The target is a thioredoxin domain-containing protein from Halobacteria.

Target sequence: MQRRAYLGSLGTTGAILAAGCLNRGNSDTVLDSPDRRGDSEDIAYPAYGQELPEVTVPSPLHDRDVTTTEFVGDRHVLMTFVFTRCHGPCPTLTSTLAQIQSDAAKNDYEDEVAFLPVTFDPAYDTADRLRTFSEERGADPDAENWQFLRPESHDTAQEVVNDTFGIGFEKTDAYTEDTEGAAHSGESEDDQDGEMKDMFVHVTLIILANEDGYVERAYRKMPGANTILDDLATVRGENGGGFL

Starting binder: MKEIIEYLEEKGYEVESYKEENVLRMSLTNEDDDVLELDFYAYELEGGEVIVVAEVDIKSDDDDDFDELEITPEQELLIMKIMKEFAIEYEEEQ

Here is the predicted structure of the unmutated complex.
């Protein structure tokens, strides 16, 4: 049945995996697993090889709702989480997406990608503020591919950010003090969870999902736009630098 | 913050930190001279909630591995411990 490094006749039975694609660990992604010192297995947010979570959130700059999975079969997705009062990393996260948007327009692939910045401060972040914030960071907020998502309420924003995307954590989340790490199931302050709802933590993240709805990269570290552009070119099938 | 710094030092990190108003910056250097660079920003949202946003980077002396360093689960837990402590301190100082 299997006789050569690649057997075309066996492609119909799953032997297709005999090509170098077997080394990806996942046939749903184009990029290789980012491994070296980290493993994405126990990461709370969507990571390499996982499906992009499905949520439906208003996109007020275009007067419609966006469902994150509506782009399957149509566009790659770049997603990040910000708010307009954030003067630290949020301008950089947004300008990184804006630089990629500009590249897509310049190189005629703007219809292959969707940009989904999400605010988690919806009460303050009106449509006018989101538009101004986007423009100040170099985005074209009128372009169809720029869909700034604004949850309907603070509670809905927390459901999206904390529960669905695993990017936000309440102060009372379930890990305890330990010299060896985090995997604690022993919650010592369960009785105090109600008081801690007033504070939560949020990590910085950019997600790249391919047009099949699978996460190719979760950029937990602040990447330069060129890093994402290079990965996106490979995912789109244009970059020869990262052999398939 | 003293207790979390002592914890990190017991874990073998060399810790540098700087705090001003709503910003905490830390560098954690391990024995291999890998550096975890952390910037934490505290905000008070409408409704009075305190949020901490964490920006992270990893730098390594290893010349053969520039492009795919990832934050490990252990590093995420260290980051969360620091964020929670900073959030508590920020709220107390308001």
């Amino acid at each position: 049945m299997q006789r050569r490094a690649y057997l075309g006749s066996l492609g119909t039975t799953g032997a297709i995996l005999a090509a170098g694609c077997l080394n990806r660990g996942n046939s749903d992604t184009v990029l290789d697993s980012p491994d070296r010192r980290g493993d994405s297995e126990d990461i709370a947010y969507p990571a390499y090889g996982q499906e992009l979570p499905e949520v439906t959130v208003p996109s007020p700059l275009h007067d419609r709702d966006v469902t994150t999975t509506e782009f399957v079969g149509d566009r790659h997705v770049l997603m990040t989480f910000v708010f307009t009062r954030c003067h630290g990393p949020c301008p950089t996260l947004t300008s990184t997406l804006a630089q990629i948007q500009s590249d897509a327009a310049k190189n005629d692939y703007e219809d292959e990608v969707a940009f989904l910045p999400v605010t988690f401060d919806p009460a303050y972040d009106t449509a006018d503020r989101l538009r101004t914030f986007s423009e100040e960071r170099g985005a074209d907020p009128d372009a169809e591919n720029w869909q700034f998502l604004r949850p309907e309420s603070h509670d809905t924003a927390q459901e999206v950010v904390n529960d669905t995307f695993g990017i936000g954590f309440e102060k009372t989340d379930a890990y305890t003090e330990d010299t060896e790490g985090a995997a604690h199931s022993g919650e010592s302050e369960d009785d105090q969870d109600g008081e801690m709802k007033d504070m939560f933590v949020h990590v910085t993240l950019i997600i790249l999902a391919n047009e099949d709805g699978y996460v190719e990269r979760a950029y937990r570290k602040m990447p330069g736009a060129n890093t994402i552009l290079d990965d996106l070119a490979t995912v789109r099938g244009e970059n020869g630098g990262g052999f398939l | 913050m003293k207790e979390i710094i002592e914890y990190l030092e017991e874990k073998g990190y060399e810790v540098e930190s700087y705090k001003e108003e709503n910003v905490l910056r830390m560098s954690l250097t391990n024995e291999d001279d890998d550096v975890l660079e952390l910037d934490f920003y505290a905000y008070e949202l409408e409704g009075g909630e305190v949020i901490v946003v964490a920006e992270v980077d990893i730098k390594s002396d290893d010349d053969d591995d520039f492009d795919e360093l990832e934050i490990t689960p252990e590093q995420e837990l260290l980051i969360m411990k620091i964020m929670k402590e900073f959030a508590i301190e920020y709220e107390e100082e308001q």

Every structure and every verdict on binding here comes from computation, not experiment.

## Positions 45, 57 and 62

Does mutating binder Leu45 to Asn, Asp57 to Arg and Asp62 to Tyr improve on the starting design? No, predicted binding falls sharply, and no reliable pose emerges. Leu45 only grazes target Arg85, Asp121 and His154, Asp57 brushes target Lys221, and Asp62 has no lasting partner. Such light contacts do not explain the collapse.

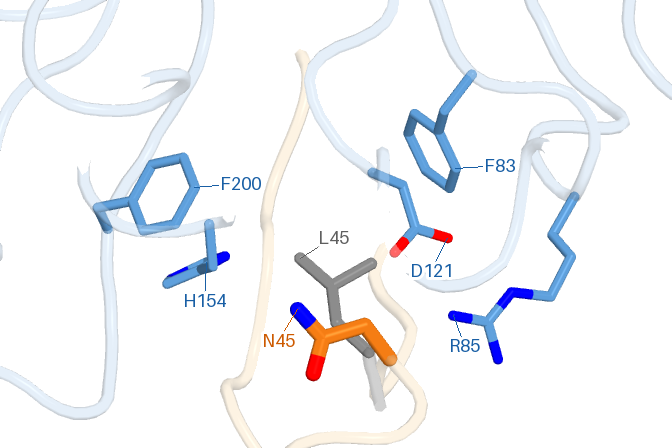
Leu45 to Asn near target Phe83, Arg85 and Phe200, with the old side chain gray, the new one orange and target residues blue. Dashes in these pictures mark polar contacts in a single prediction; the discussion ignores those that don't recur across predictions.

## Positions 43, 56 and 87

Do Tyr43 to Val, Val56 to Tyr and Ala87 to Ile destabilize the complex? Yes, modelled association is far less stable, with no trustworthy pose. In the parent, still the starting design, Tyr43 lies against target Phe83 and Cys86 and hydrogen-bonds to nearby backbone, which valine's side chain cannot do. Enlarging Val56, beside target Arg220, or Ala87, near target Met199, could also hurt.

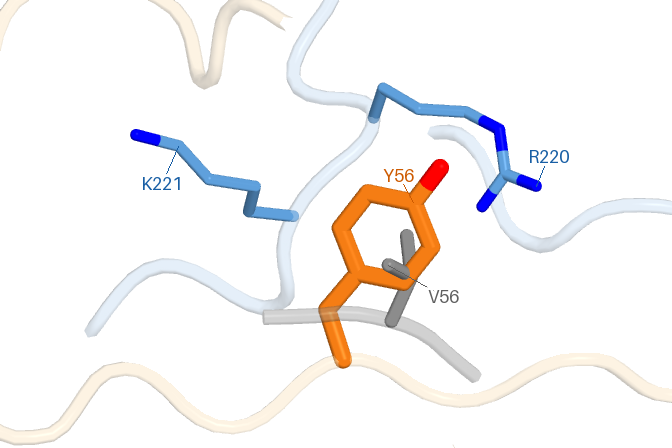
Val56 to Tyr beside target Arg220 and Lys221.

## Position 45

Would Leu45 to Lys alone be a step backward? Yes, predicted binding worsens greatly, and the pose becomes uncertain. Repulsion from target Arg85 is possible, but neutral asparagine also appears in a failing design. Perhaps this strand position needs a hydrophobic side chain despite its slight contacts.

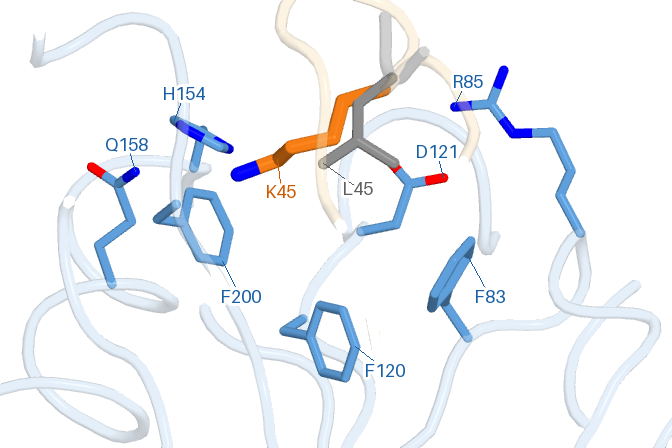
Leu45 to Lys near target Phe83, Arg85 and Asp121.

## Positions 51, 71 and 79

Are Ile51 to Lys, Ile71 to Phe and Ile79 to Leu an improvement? No, they are a large predicted setback, leaving no dependable pose. Ile51 sits against target Phe83, Phe120 and Phe200, where burying a charge is probably costly. Loop residue Ile71 and helix residue Ile79 both neighbor target Arg220 and may share the blame.

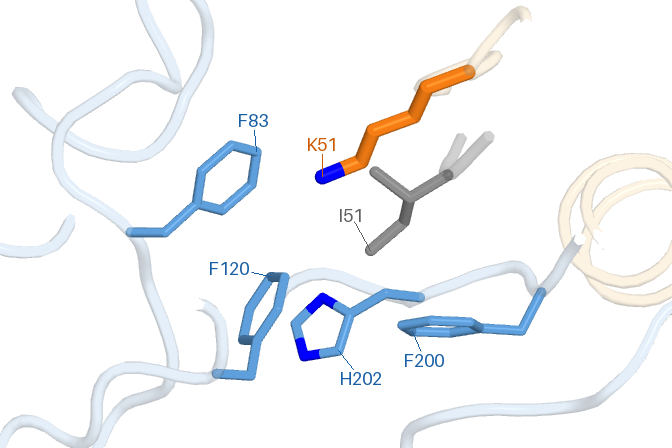
Ile51 to Lys among target Phe83, Phe120 and Phe200.

## Position 81

Does Lys81 to Val make association less stable? Yes, computed stability drops, and the binder shifts. Lysine's long chain reaches from the second helix to target Tyr175, while valine, probably too short, finds no steady partner.

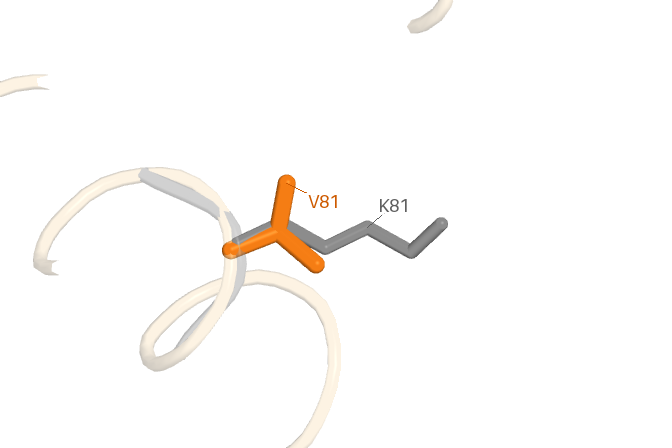
Lys81 to Val, with no target residue close enough to draw.

## Positions 55, 73 and 76

Would Glu55 to Met, Pro73 to Lys and Glu76 to Gln set the binder back? No, they are a predicted step forward, and this design becomes the parent.

The pose shifts. Where Pro73 hardly meets target Asp42, Lys73 rests along target residues 42 to 44 and hydrogen-bonds to the backbone of Glu41 and Asp42. Lysine suits that acidic stretch and supplies the backbone NH that proline lacks. Gln76 trades glutamate's salt bridge with target Arg220 for contact with Ala44 and Gly168 and a hydrogen bond to Gly166's backbone. Met55 keeps target Met222 but leaves Pro89. No single mutation can claim the gain.

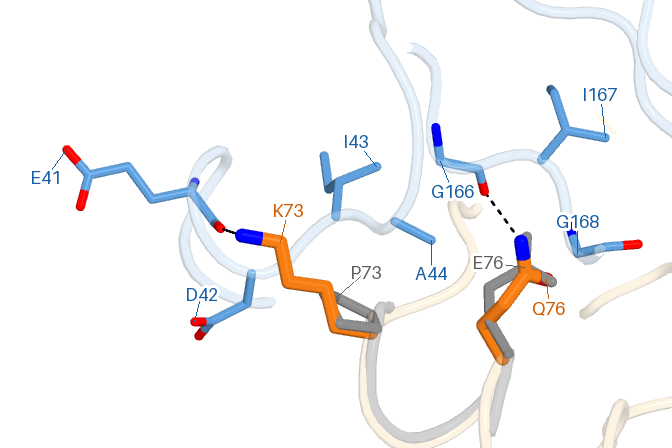
Glu76 to Gln and Pro73 to Lys near target Glu41, Asp42, Ala44 and Gly166.

## Position 51

Does Ile51 to Ala improve on the new parent? Yes, predicted binding improves, and the mutation is kept. Alanine makes only faint contact with target Phe83 and Phe200, but binder Leu45 now settles against both rings. Trimming one side chain apparently makes room for another.

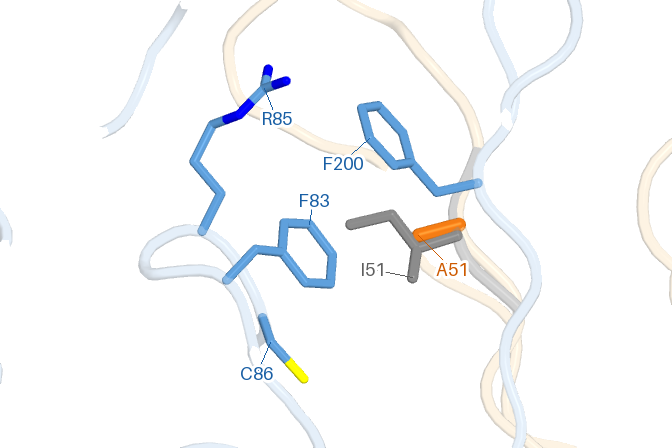
Ile51 to Ala beside target Phe83 and Phe200.

## Position 57

Does Asp57 to Trp loosen the complex? Yes, modelled association is less stable. In this parent Asp57, on the fourth strand, forms a salt bridge with target Arg220. Tryptophan holds no steady contact, so the lost charge pair is the likely cost.

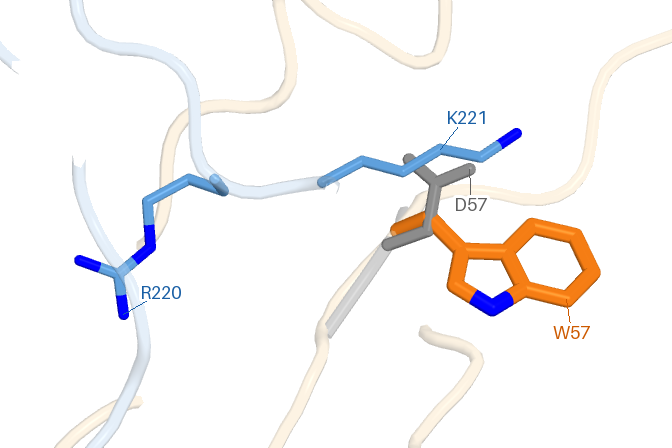
Asp57 to Trp near target Arg220 and Lys221.

## Position 46

Would Glu46 to Tyr be a step backward? No, the prediction is more like standing still, and the parent stays. Glutamate's hydrogen bond to target Tyr124 disappears without replacement, suggesting that it contributes little.

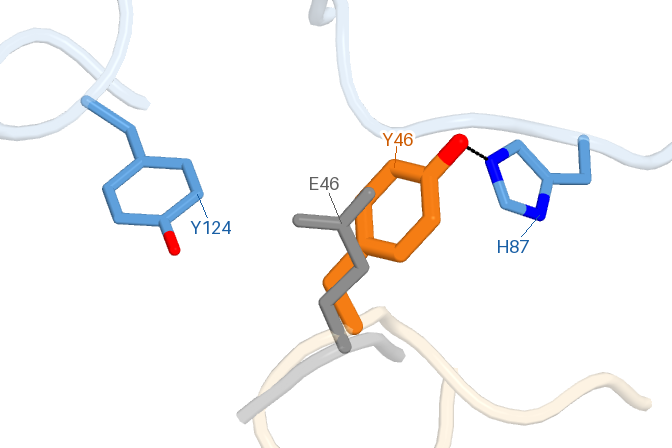
Glu46 to Tyr near target His87 and Tyr124.

## Positions 43, 46 and 70

Do Tyr43 to Asp, Glu46 to Arg and Glu70 to Tyr beat the parent? No, predicted binding weakens. In the binder's loop, Tyr70 touches target Arg36, Ile43 and Ala47 but gives up glutamate's hydrogen bond to Tyr45 and salt bridge with Arg220. Arg46 brings like charge near target Arg129, and Asp43 hydrogen-bonds to target His87 but loses Cys86. Any of these could contribute.

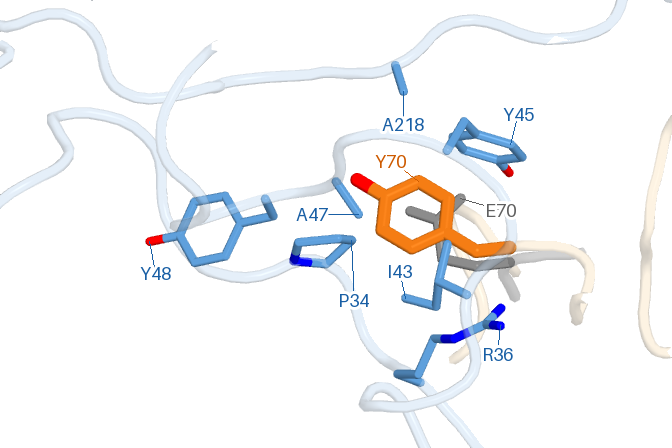
Glu70 to Tyr among target Arg36, Ile43, Tyr45 and Ala47.

## Positions 56 and 91

Do Val56 to Arg and Glu91 to Ile make association less stable? Yes, computed stability declines. Valine's contact with target Val203 gives way to an arginine against target Arg220, and binder Asp57 loses its salt bridge there, which suggests repulsion. Residue 91 moves from target Met196 to Lys197.

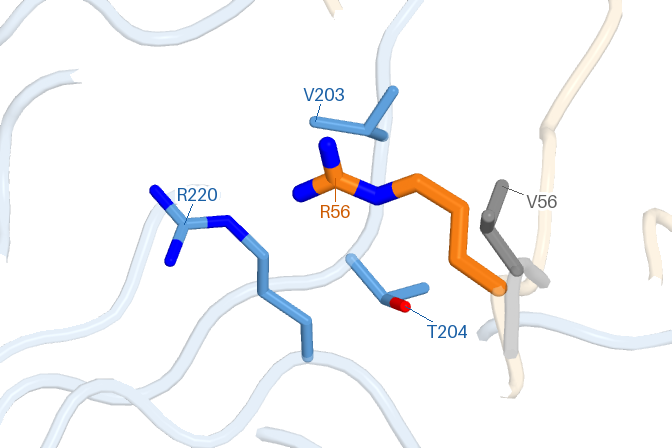
Val56 to Arg near target Val203 and Arg220.

## Position 91

Would Glu91 to Gln cost the binder anything? No, predicted binding is about level, and the parent stands. Like isoleucine, glutamine swaps target Met196 for Lys197, which points toward Arg56 as the previous design's problem.

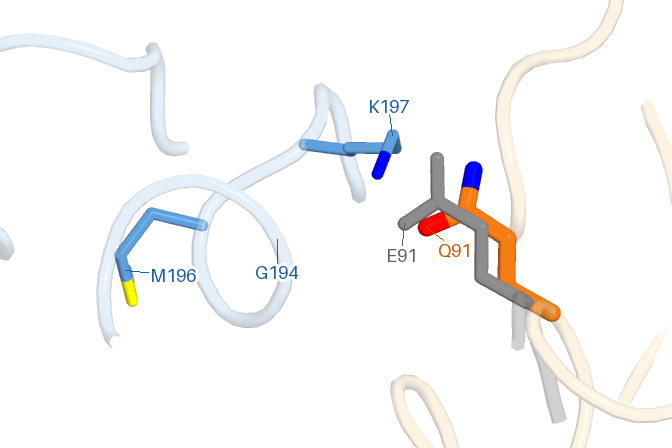
Glu91 to Gln near target Met196 and Lys197.

## Positions 43, 51 and 76

Are Tyr43 to Leu, Ala51 to Phe and Gln76 to Tyr an improvement? No, predicted binding is far worse. Phe51 presses on target Phe83, Phe200 and His202, refilling space that the alanine design suggests is better left open. Tyr76 reaches target Val203 but loses the bond to Gly166, and Leu43 only skims target His87. The added bulk may crowd the interface, since Asp57's salt bridge also disappears.

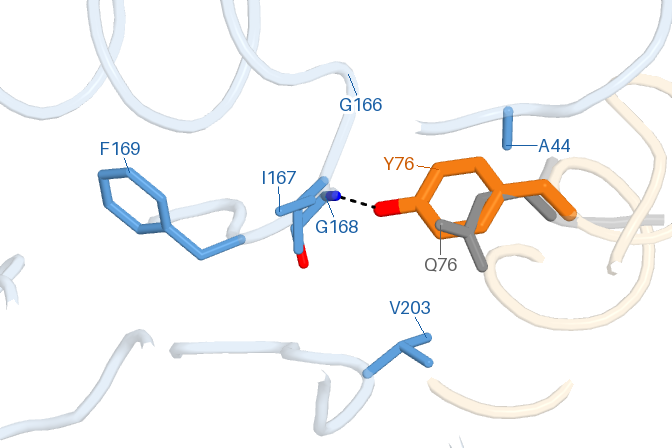
Gln76 to Tyr near target Ala44, Gly166, Gly168 and Val203.

## Positions 69 and 92

Do Leu69 to Phe and Glu92 to Arg destabilize the pairing? Yes, the modelled complex is less stable. Phe69 keeps leucine's backbone hydrogen bond to target Arg220 but loses its contact with Arg36, and Asp57's salt bridge breaks again. Neither residue at 92 engages the target, so the ring is the likelier cause.

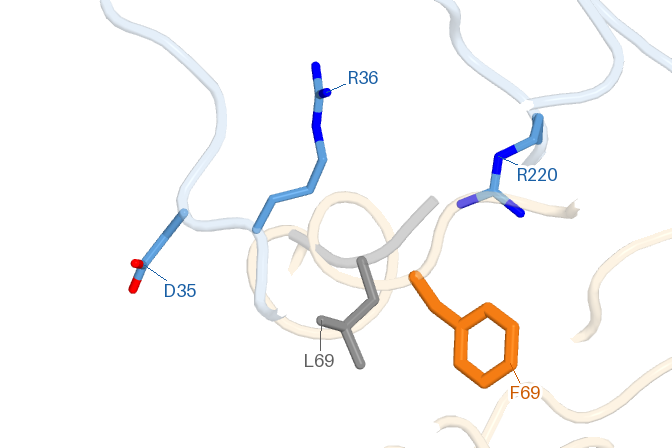
Leu69 to Phe near target Arg36 and Arg220.

## Positions 49 and 83

Would Glu49 to Ile and Met83 to Ala be a step backward? No, they are a predicted advance, and both enter the parent. Glu49 pairs with target Arg85 but also sits near the like charge of Asp198, whereas neutral isoleucine rests against Asp198 and Phe200. On the helix, Ala83 withdraws from target His202 and only grazes Val201, while binder Glu37 gains a salt bridge with target Lys221. Less repulsion, less crowding or both may be responsible.

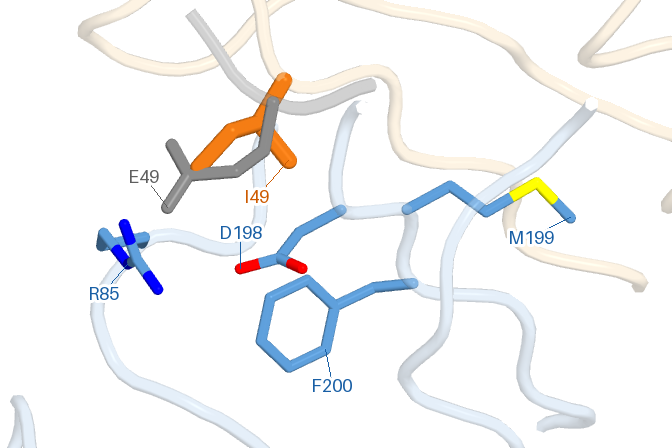
Glu49 to Ile near target Arg85, Asp198 and Phe200.

## Positions 43 and 49

Do Tyr43 to Thr and Ile49 to Ser improve matters? No, the design is predicted to be on par, so the parent remains. Ser49 loses target Phe200 but hydrogen-bonds to Asp198's backbone, while Thr43 gives up target Cys86 and most contact with His87. Unless the effects cancel, the tyrosine is dispensable here, and position 49 may need neutrality more than hydrophobicity.

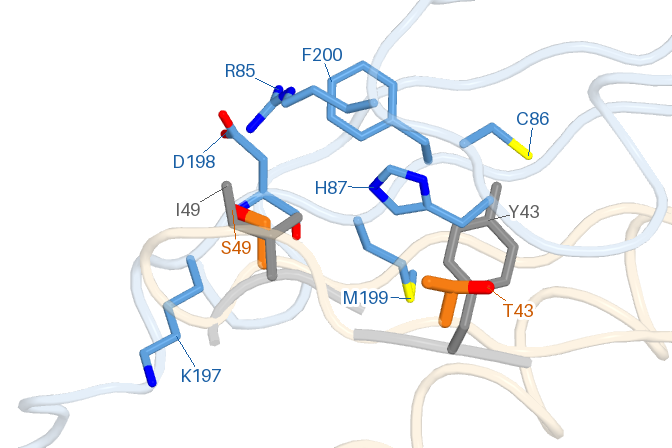
Ile49 to Ser and Tyr43 to Thr near target His87, Asp198 and Phe200.

## Positions 55, 57 and 76

Do Met55 to Glu, Asp57 to Tyr and Gln76 to Tyr make association less stable? Yes, far less stable in the prediction. Glu55 exchanges methionine's packing against target Thr204, Lys221 and Met222 for a hydrogen bond to Met222's backbone. Tyr57 cannot keep the salt bridge with target Arg220, and Tyr76 again bonds to target Gly168 instead of Gly166. The loss cannot be assigned to one mutation.

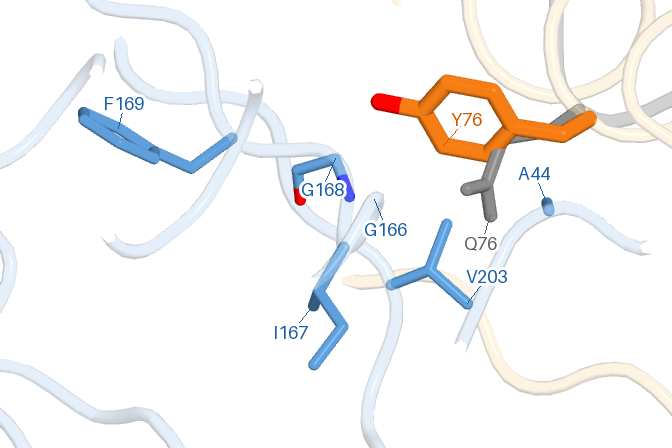
Gln76 to Tyr near target Gly166, Ile167, Gly168 and Val203.

## What the target wants

The best design carries Glu49 to Ile, Ile51 to Ala, Glu55 to Met, Pro73 to Lys, Glu76 to Gln and Met83 to Ala. Its modelled interface is confident, and its predicted binding far exceeds that of the start.

Final binder: MKEIIEYLEEKGYEVESYKEENVLRMSLTNEDDDVLELDFYAYELEGGIVAVVAMVDIKSDDDDDFDELEITKEQQLLIMKIAKEFAIEYEEEQ

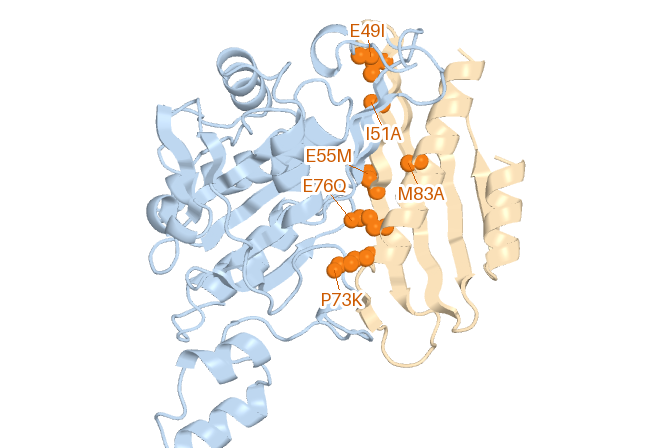
The final complex, with the target pale blue, the binder pale orange and the mutated side chains as orange spheres.

The predictions favor a binder strand whose backbone, at Val50, Val52 and Ala54, pairs with target Phe200, His202 and Thr204. Beside it, they favor Leu45 against target Phe83 and Phe200, a small residue at 51 and a neutral one at 49. Acidic Asp57 and Glu70 suit target Arg220, and Leu69 fits against target Arg36. Met55, Lys73 and Gln76 are favored as a group, as is Ala83 together with Ile49. Positions 43, 46 and 91 appear more forgiving.

The predictions discourage lysine at 45, valine at 81 and tryptophan at 57. With less certainty, because other mutations accompany them, they also discourage charge at 51, arginine at 56 and aromatic rings at 51, 69, 70 and 76.